# Fitting a nanobody to the acidic edge of a PepSY domain

The surface this nanobody covered belongs to a PepSY domain-containing protein from Alphaproteobacteria. It combines strands near the C-terminus, neighbouring loops, a spot on a helix and a greasy stretch near the N-terminus. Aspartates and glutamates are plentiful there, mixed with hydrophobic side chains.

Target sequence: MKKTLLAAIMMLAAVPAFAEPSCNPGAELTPIWQSIKTFEDEGGEVMSFKINGGGCYEIYGKVDGANMEVFFDPNTGEELDRIEA

Starting nanobody (VHH): QVQLQESGGGLVQAGGSLRLSCAASGSRSRFSREGWYRQAPGKQRELLASITVGGSTIYADSVKDRFTISRDNAKNTVYLQINSLKPEDTAVYYCNSGRSRRGQPTYDYWGQGTQVTVSS

Predicted structure:
Amino acid sequence: MKKTLLAAIMMLAAVPAFAEPSCNPGAELTPIWQSIKTFEDEGGEVMSFKINGGGCYEIYGKVDGANMEVFFDPNTGEELDRIEA
Amino acid sequence: QVQLQESGGGLVQAGGSLRLSCAASGSRSRFSREGWYRQAPGKQRELLASITVGGSTIYADSVKDRFTISRDNAKNTVYLQINSLKPEDTAVYYCNSGRSRRGQPTYDYWGQGTQVTVSS
């Protein structure tokens, strides 16, 4: 059941692979097309866009042959993080 | 494989400044975050600053008033400007670029390190 947990504790410096950012959308959100433009300007191909469960703008798309999830702060329009899907 | 190479370290007097560079041999666009760390002998490696591909930055409280991380996408290079240097800043400085994959540990690339020595 949970008998392998202790071996993982020896790697206390090892961080879980990824924690999605949390966002707190305000009353005035940046236009979503600015985040899309930023992503496309770097050569990304947008496959989908959503406001995710953490409140962030999220682009799912292709970057250099990899499927990526890219997260933007809806208040500032700036990229917060990205992860390979 | 992406390879990282630091440069810009050296000997500097207290109060001085250096700009560290981290050049990459391949594309940085898949990295989720990139950062600078340092490690003095006998100490744990500590995060100083990180930056996303989109330019968002995070700093350790101990250095946020003196250090600046930046990136130049055209030169495929991440920089750390380190100002108002103190003898306790003496360490080997490492750049790090990480790829995060859902459901997997982050895969990290490290440079070889560049020595910064601050004389009093």

All structures and binding changes here came from computer prediction, not lab measurement. Numbering runs sequentially along each chain rather than by an antibody scheme. A script chose the swaps, always in the binder, and each design was built on and compared with the current lead, the best design up to that point.

## CDR1 and the far end of CDR3

The first design, S32->D in CDR1, underperformed the starting nanobody in silico and was dropped. Neither could be placed reliably on the target, so contacts offered no explanation. Adding negative charge opposite an acidic surface may have been unhelpful.

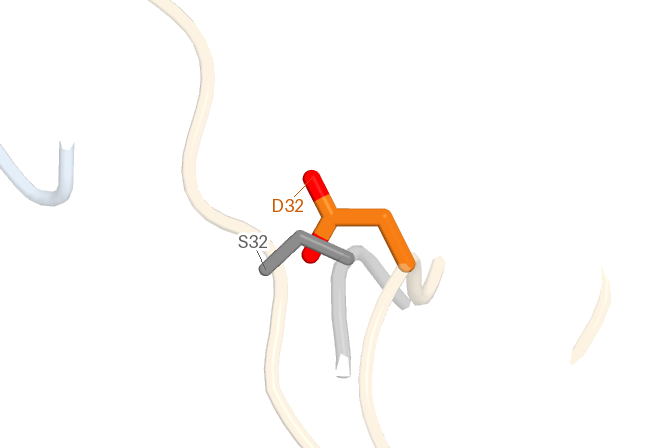
S32->D with the old binder overlaid on the new pose, the old side chain in gray and the new in orange; target residues, blue in these close-ups, are too distant to appear. Throughout, dashed lines are the polar contacts of just the one model drawn; the description keeps to bonds found in a majority of the models.

With T106->L in CDR3, predicted binding stayed about the same. Leucine offered more hydrophobic surface than threonine, but the binder still had no settled position.

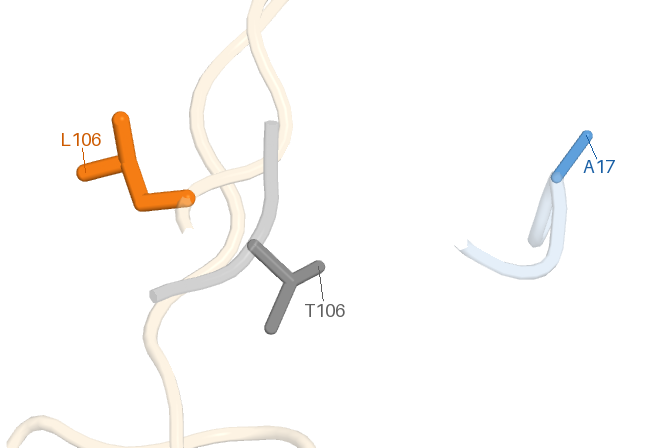
T106->L, shown with target A17.

T106->Y also left predicted affinity essentially level. An aromatic ring did no more than leucine to define a pose, and threonine stayed.

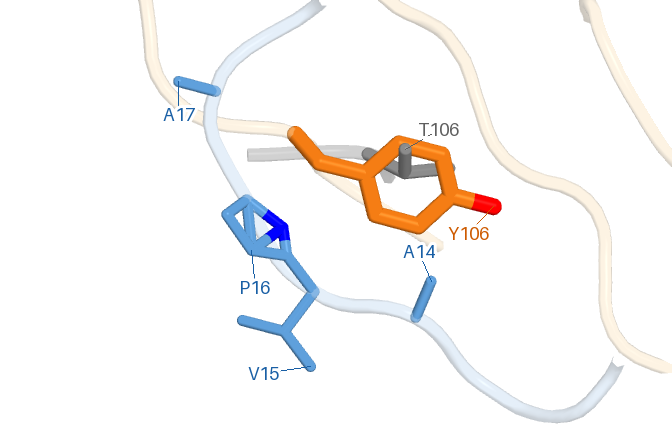
T106->Y, shown with target A14, V15, P16 and A17.

Back in CDR1, S29->N made predicted binding stronger and became the current lead. A credible pose now emerged, in which the backbone of N29 hydrogen-bonded to target R82. Since serine has the same backbone atoms, asparagine may have helped indirectly, by favoring a loop shape that presented them.

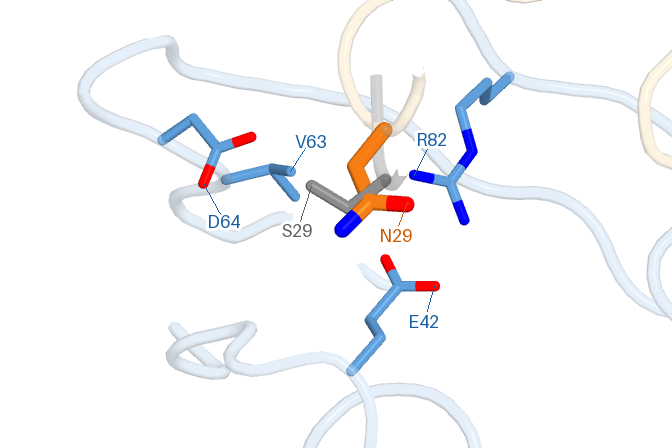
S29->N, shown with target E42, V63, D64 and R82.

D108->Q, in CDR3, performed on a par with the current lead in silico and was set aside. Aspartate had made no consistent contact, whereas glutamine rested against target V15. Binder R101 also gained a salt bridge to target E84, while binder S32 lost its packing against target R82. These changes may have offset one another.

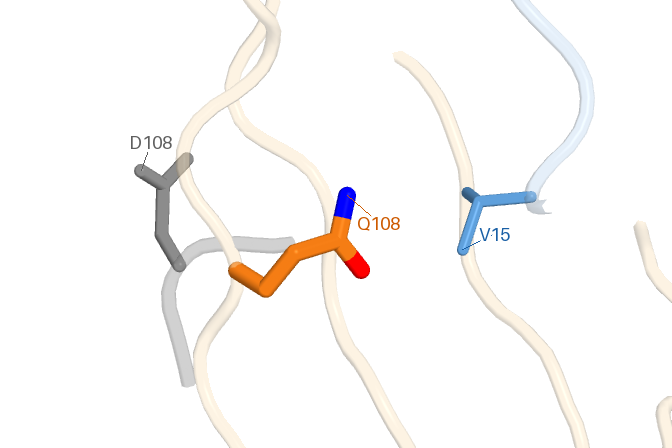
D108->Q near target V15, with the old binder overlaid on the new pose.

## CDR1 around target D64

Predicted affinity fell with S27->R. Serine had hydrogen-bonded to target D64, and with arginine the whole pose became uncertain. A positive charge beside an aspartate looks attractive on paper, but a long side chain probably could not reproduce the close geometry of a small hydroxyl.

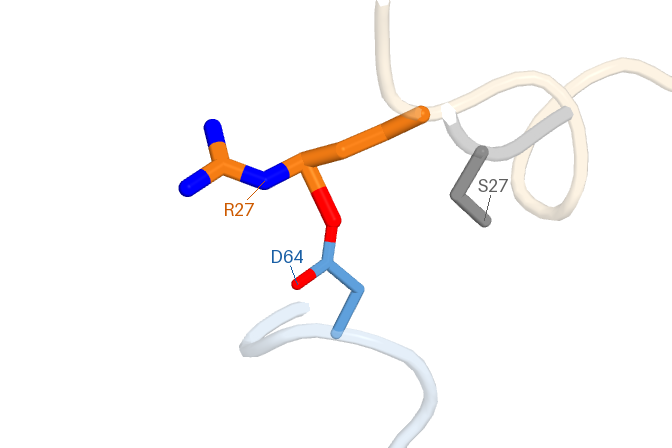
S27->R, shown with target D64.

Next door, R28->K outperformed the current lead in silico and replaced it. Arginine had no lasting contact with the target, but the backbone of K28 hydrogen-bonded to target D64, and the pose shifted. Binder N29 now nestled against target V63 and M68 and bonded to target R82 through its side chain instead of its backbone. Binder R30 moved off target D64 and A66. The swap preserved charge, so the benefit plausibly came from how the loop was seated.

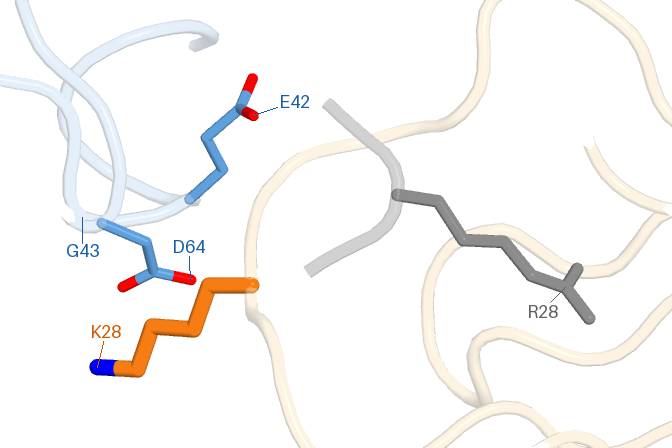
R28->K among target E42, G43 and D64, with the old binder overlaid on the new pose.

Combining S27->Y + R30->W made predicted binding far weaker. Serine had supplied the hydrogen bond to target D64. R30 had formed a salt bridge with target E79, made a backbone hydrogen bond to target E42, and packed against E42 and R82, despite sharing the latter's positive charge. With bulky aromatics at these polar positions, no dependable pose remained, though the damage could not be assigned to either swap alone.

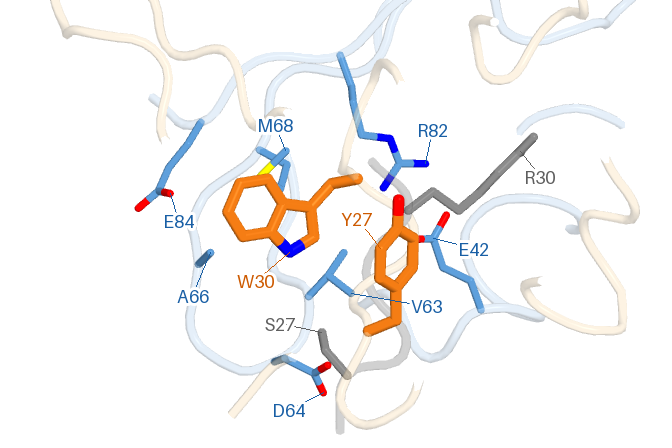
S27->Y + R30->W overlaid on the earlier pose, with target E42, V63, D64, A66, M68, R82 and E84.

## CDR2 and CDR3 along the target's last strand

With V53->I + D108->Q, in CDR2 and CDR3 respectively, predicted affinity rose sharply, and both swaps entered the current lead. Valine had packed against target E79 and D81, and isoleucine, one carbon larger, reached target R82 as well. Even charged residues have hydrocarbon stems for such a side chain to lean on. Elsewhere, binder R33 gained packing on target V15 and a hydrogen bond to the backbone of target P16, and framework residue L47 met target A13.

Position 108 made no persistent contact before or after. That, and the earlier neutral showing of D108->Q, points toward isoleucine as the larger contributor. However, V53->I was never tried alone, and removing a negative charge may have mattered in this new setting.

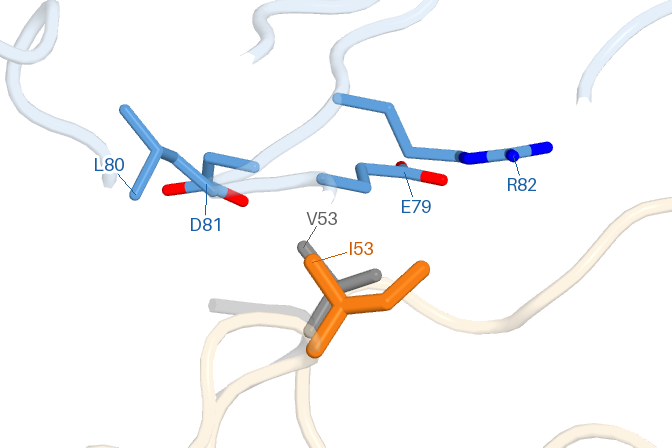
V53->I beside target E79, L80, D81 and R82, with the old binder overlaid on the new pose.

S100->F in CDR3 underperformed badly in silico. Serine had sat against target I83, with its backbone hydrogen-bonded to that of target E84. Phenylalanine kept the backbone bond but packed on target V15 and P16 instead, and the binder shifted. New contacts appeared, including binder R33 against target F18, but CDR1 lost its hydrogen bonds to target D64 and R82. The ring seemed to gain hydrophobic contact at the expense of the overall fit.

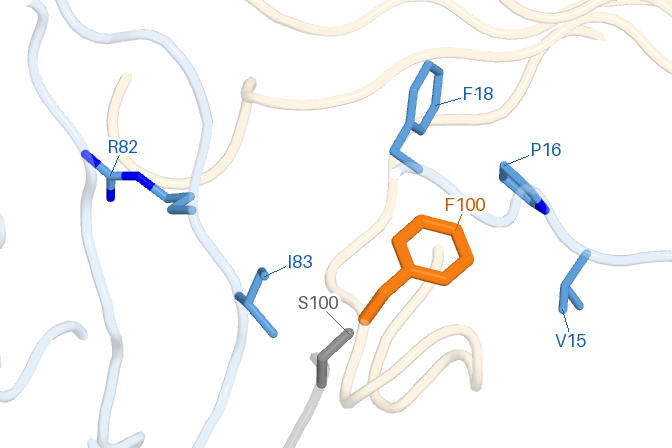
S100->F, shown with target V15, P16, F18, R82 and I83.

## The target's N-terminal stretch and the loops around it

Predicted binding was weaker after R33->L in CDR1. Arginine had bridged separate parts of the target, forming a salt bridge with D81 while packing on V15 and hydrogen-bonding to the backbone of P16 and A17. Leucine lay against target P16 and F18 but could supply none of those polar bonds. Binder R30 also lost its hold on target E42, and fresh packing by binder L47, T52 and I53 apparently did not compensate.

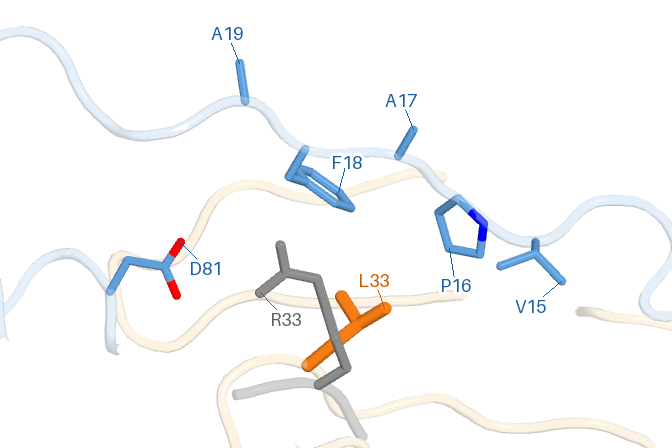
R33->L, shown with target V15, P16, A17, F18, A19 and D81.

P105->G in CDR3 lowered predicted affinity too. Neither residue touched the target consistently, so contacts did not explain the result. Proline restricts the backbone while glycine frees it, and the loop may have depended on that stiffness.

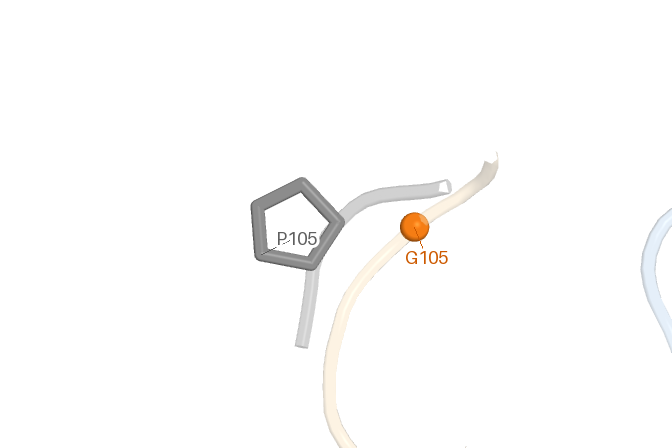
P105->G, with no target residue near enough to be drawn.

The CDR1 swap R30->G left predicted binding much weaker. The salt bridge to target E79 and the contacts with target E42 and R82 disappeared, and glycine only grazed target M68 and E84. In the shifted pose, binder R99 found a salt bridge with target E84, but binder R33 and L47 lost contacts with the N-terminal stretch. R30 therefore appeared to help orient the whole binder.

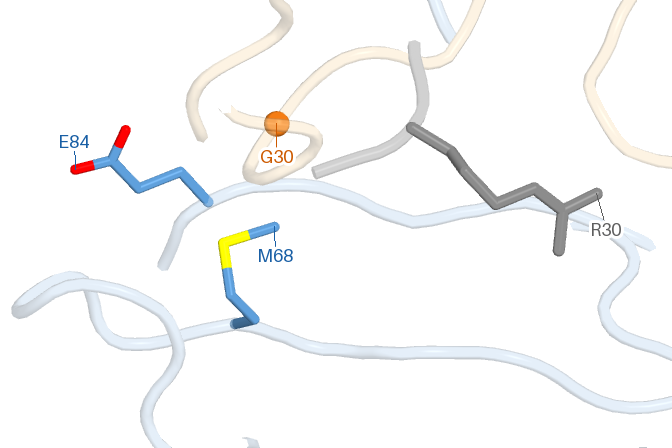
R30->G near target M68 and E84, with the old binder overlaid on the new pose.

Together, R33->L + S100->F underperformed the current lead by a wide margin in silico. The pair removed the arginine that linked target D81 to the N-terminal stretch and the serine that fitted against target I83, and the binder could no longer be placed with confidence. Each swap had been unfavorable alone, and neither rescued the other.

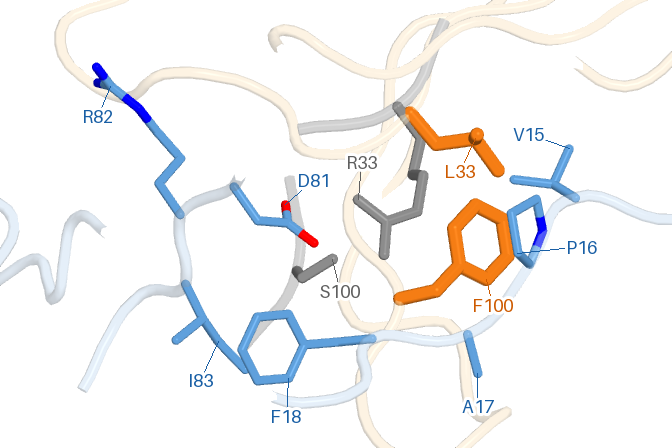
R33->L + S100->F overlaid on the earlier pose, with target V15, P16, A17, F18, D81, R82 and I83.

## Around target L80, I83 and E84

Predicted affinity fell steeply with R101->N in CDR3. Arginine had packed against target E84, while the shorter asparagine merely brushed target I83, E84 and A85. The binder moved, bringing its S32 against target R82 but breaking the hydrogen bonds made by its S27, K28 and N29. R101 had no salt bridge in the current lead, so its reach may have counted as much as its charge.

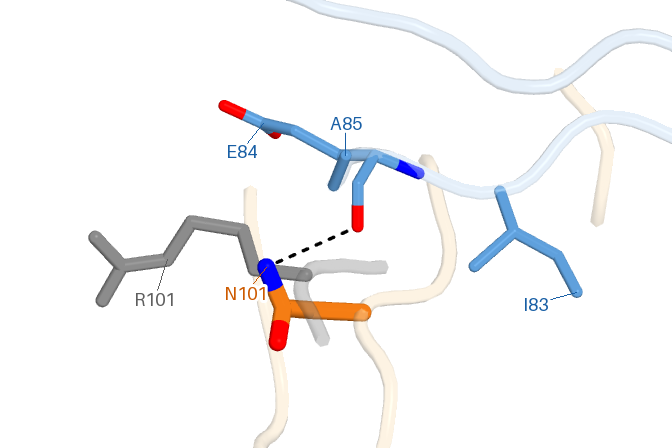
R101->N, shown with target I83, E84 and A85.

In CDR2, G54->H gave far weaker predicted binding. Glycine had made a backbone-to-backbone hydrogen bond with target L80, whereas histidine only packed against that residue. Binder R30 lost its hydrogen bond to target E42, and binder R33 lost contacts with target V15 and P16.

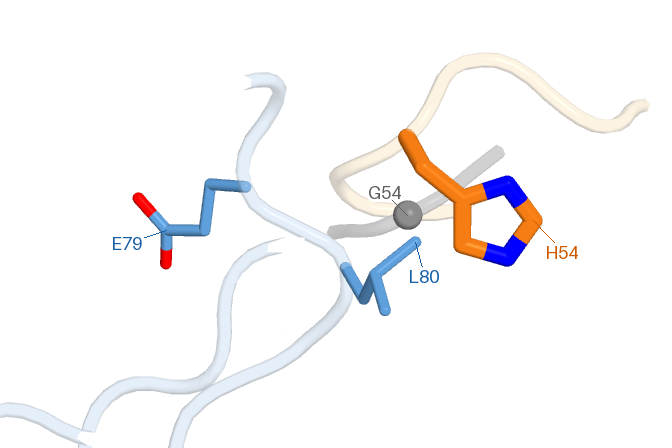
G54->H, shown with target E79 and L80.

The smaller G54->A also underperformed in silico, though less severely. Alanine likewise traded the backbone bond for packing on target L80, and binder R33 and L47 lost contacts with the N-terminal stretch. Since even a methyl group had this effect, the bond probably required the close approach or backbone angles that glycine allows.

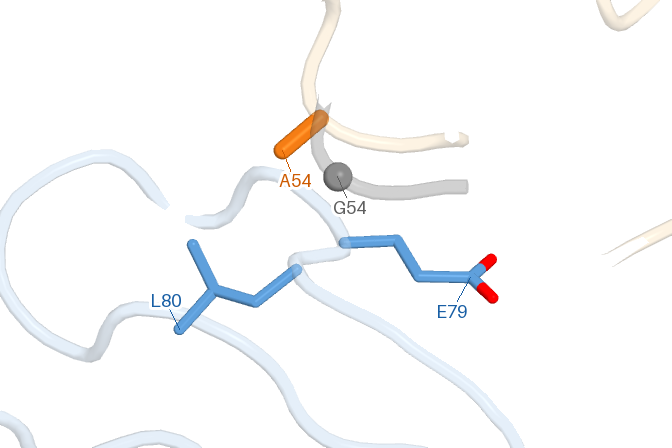
G54->A, shown with target E79 and L80.

S100->G in CDR3 brought a large fall in predicted affinity. The backbone bond to target E84 survived, but the packing on target I83 went, as did that of binder R102 on target E69. New packing by binder S32 on target R82 and binder R99 on target M68 evidently did not make up for it. With phenylalanine and glycine both faring poorly, this position seemed to need a side chain, but a small one.

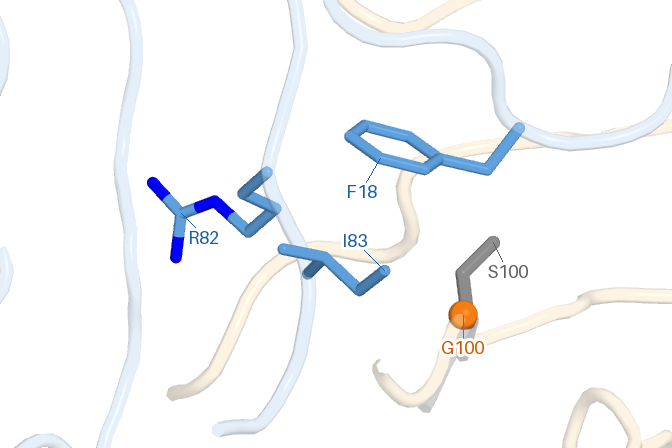
S100->G, shown with target F18, R82 and I83.

## What this surface asks of a binder

The best design carried R28->K + S29->N + V53->I + D108->Q. Its predicted binding was far stronger than that of the starting nanobody, and its interface was modelled with confidence.

Final sequence: QVQLQESGGGLVQAGGSLRLSCAASGSKNRFSREGWYRQAPGKQRELLASITIGGSTIYADSVKDRFTISRDNAKNTVYLQINSLKPEDTAVYYCNSGRSRRGQPTYQYWGQGTQVTVSS

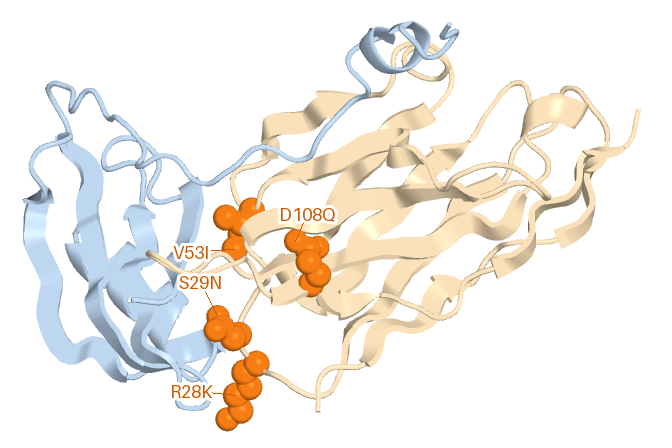
The final complex, with the target in pale blue, the binder in pale orange and side chains that differ from the start as orange spheres.

The predictions favored a binder that gripped the backbone of the target's last strand. Binder G54 paired with target L80, and binder S100 and R102 with target E84. This arrangement preferred glycine at 54 and a small side chain such as serine at 100, with isoleucine at 53 lying across target E79, D81 and R82.

They also favored long, basic side chains facing the acidic residues: binder R30 at target E79, R33 at D81 and R101 against E84. Binder R102 formed salt bridges with target E20 and E69, though it was never varied. In CDR1, a small hydroxyl at 27 and lysine at 28 suited the approach to target D64, and asparagine at 29 fitted among target V63, M68 and R82. Binder L47 and I58, also untested, provided hydrophobic cover for the target's A13 to P16 stretch.

On this computed evidence, the things to avoid are bulk at 27 or 100, glycine at 100 or 105, any side chain at 54, and trading the arginines at 30, 33 or 101 for shorter, uncharged residues. New packing was rarely worth having when it displaced the hydrogen bonds and salt bridges that held the pose.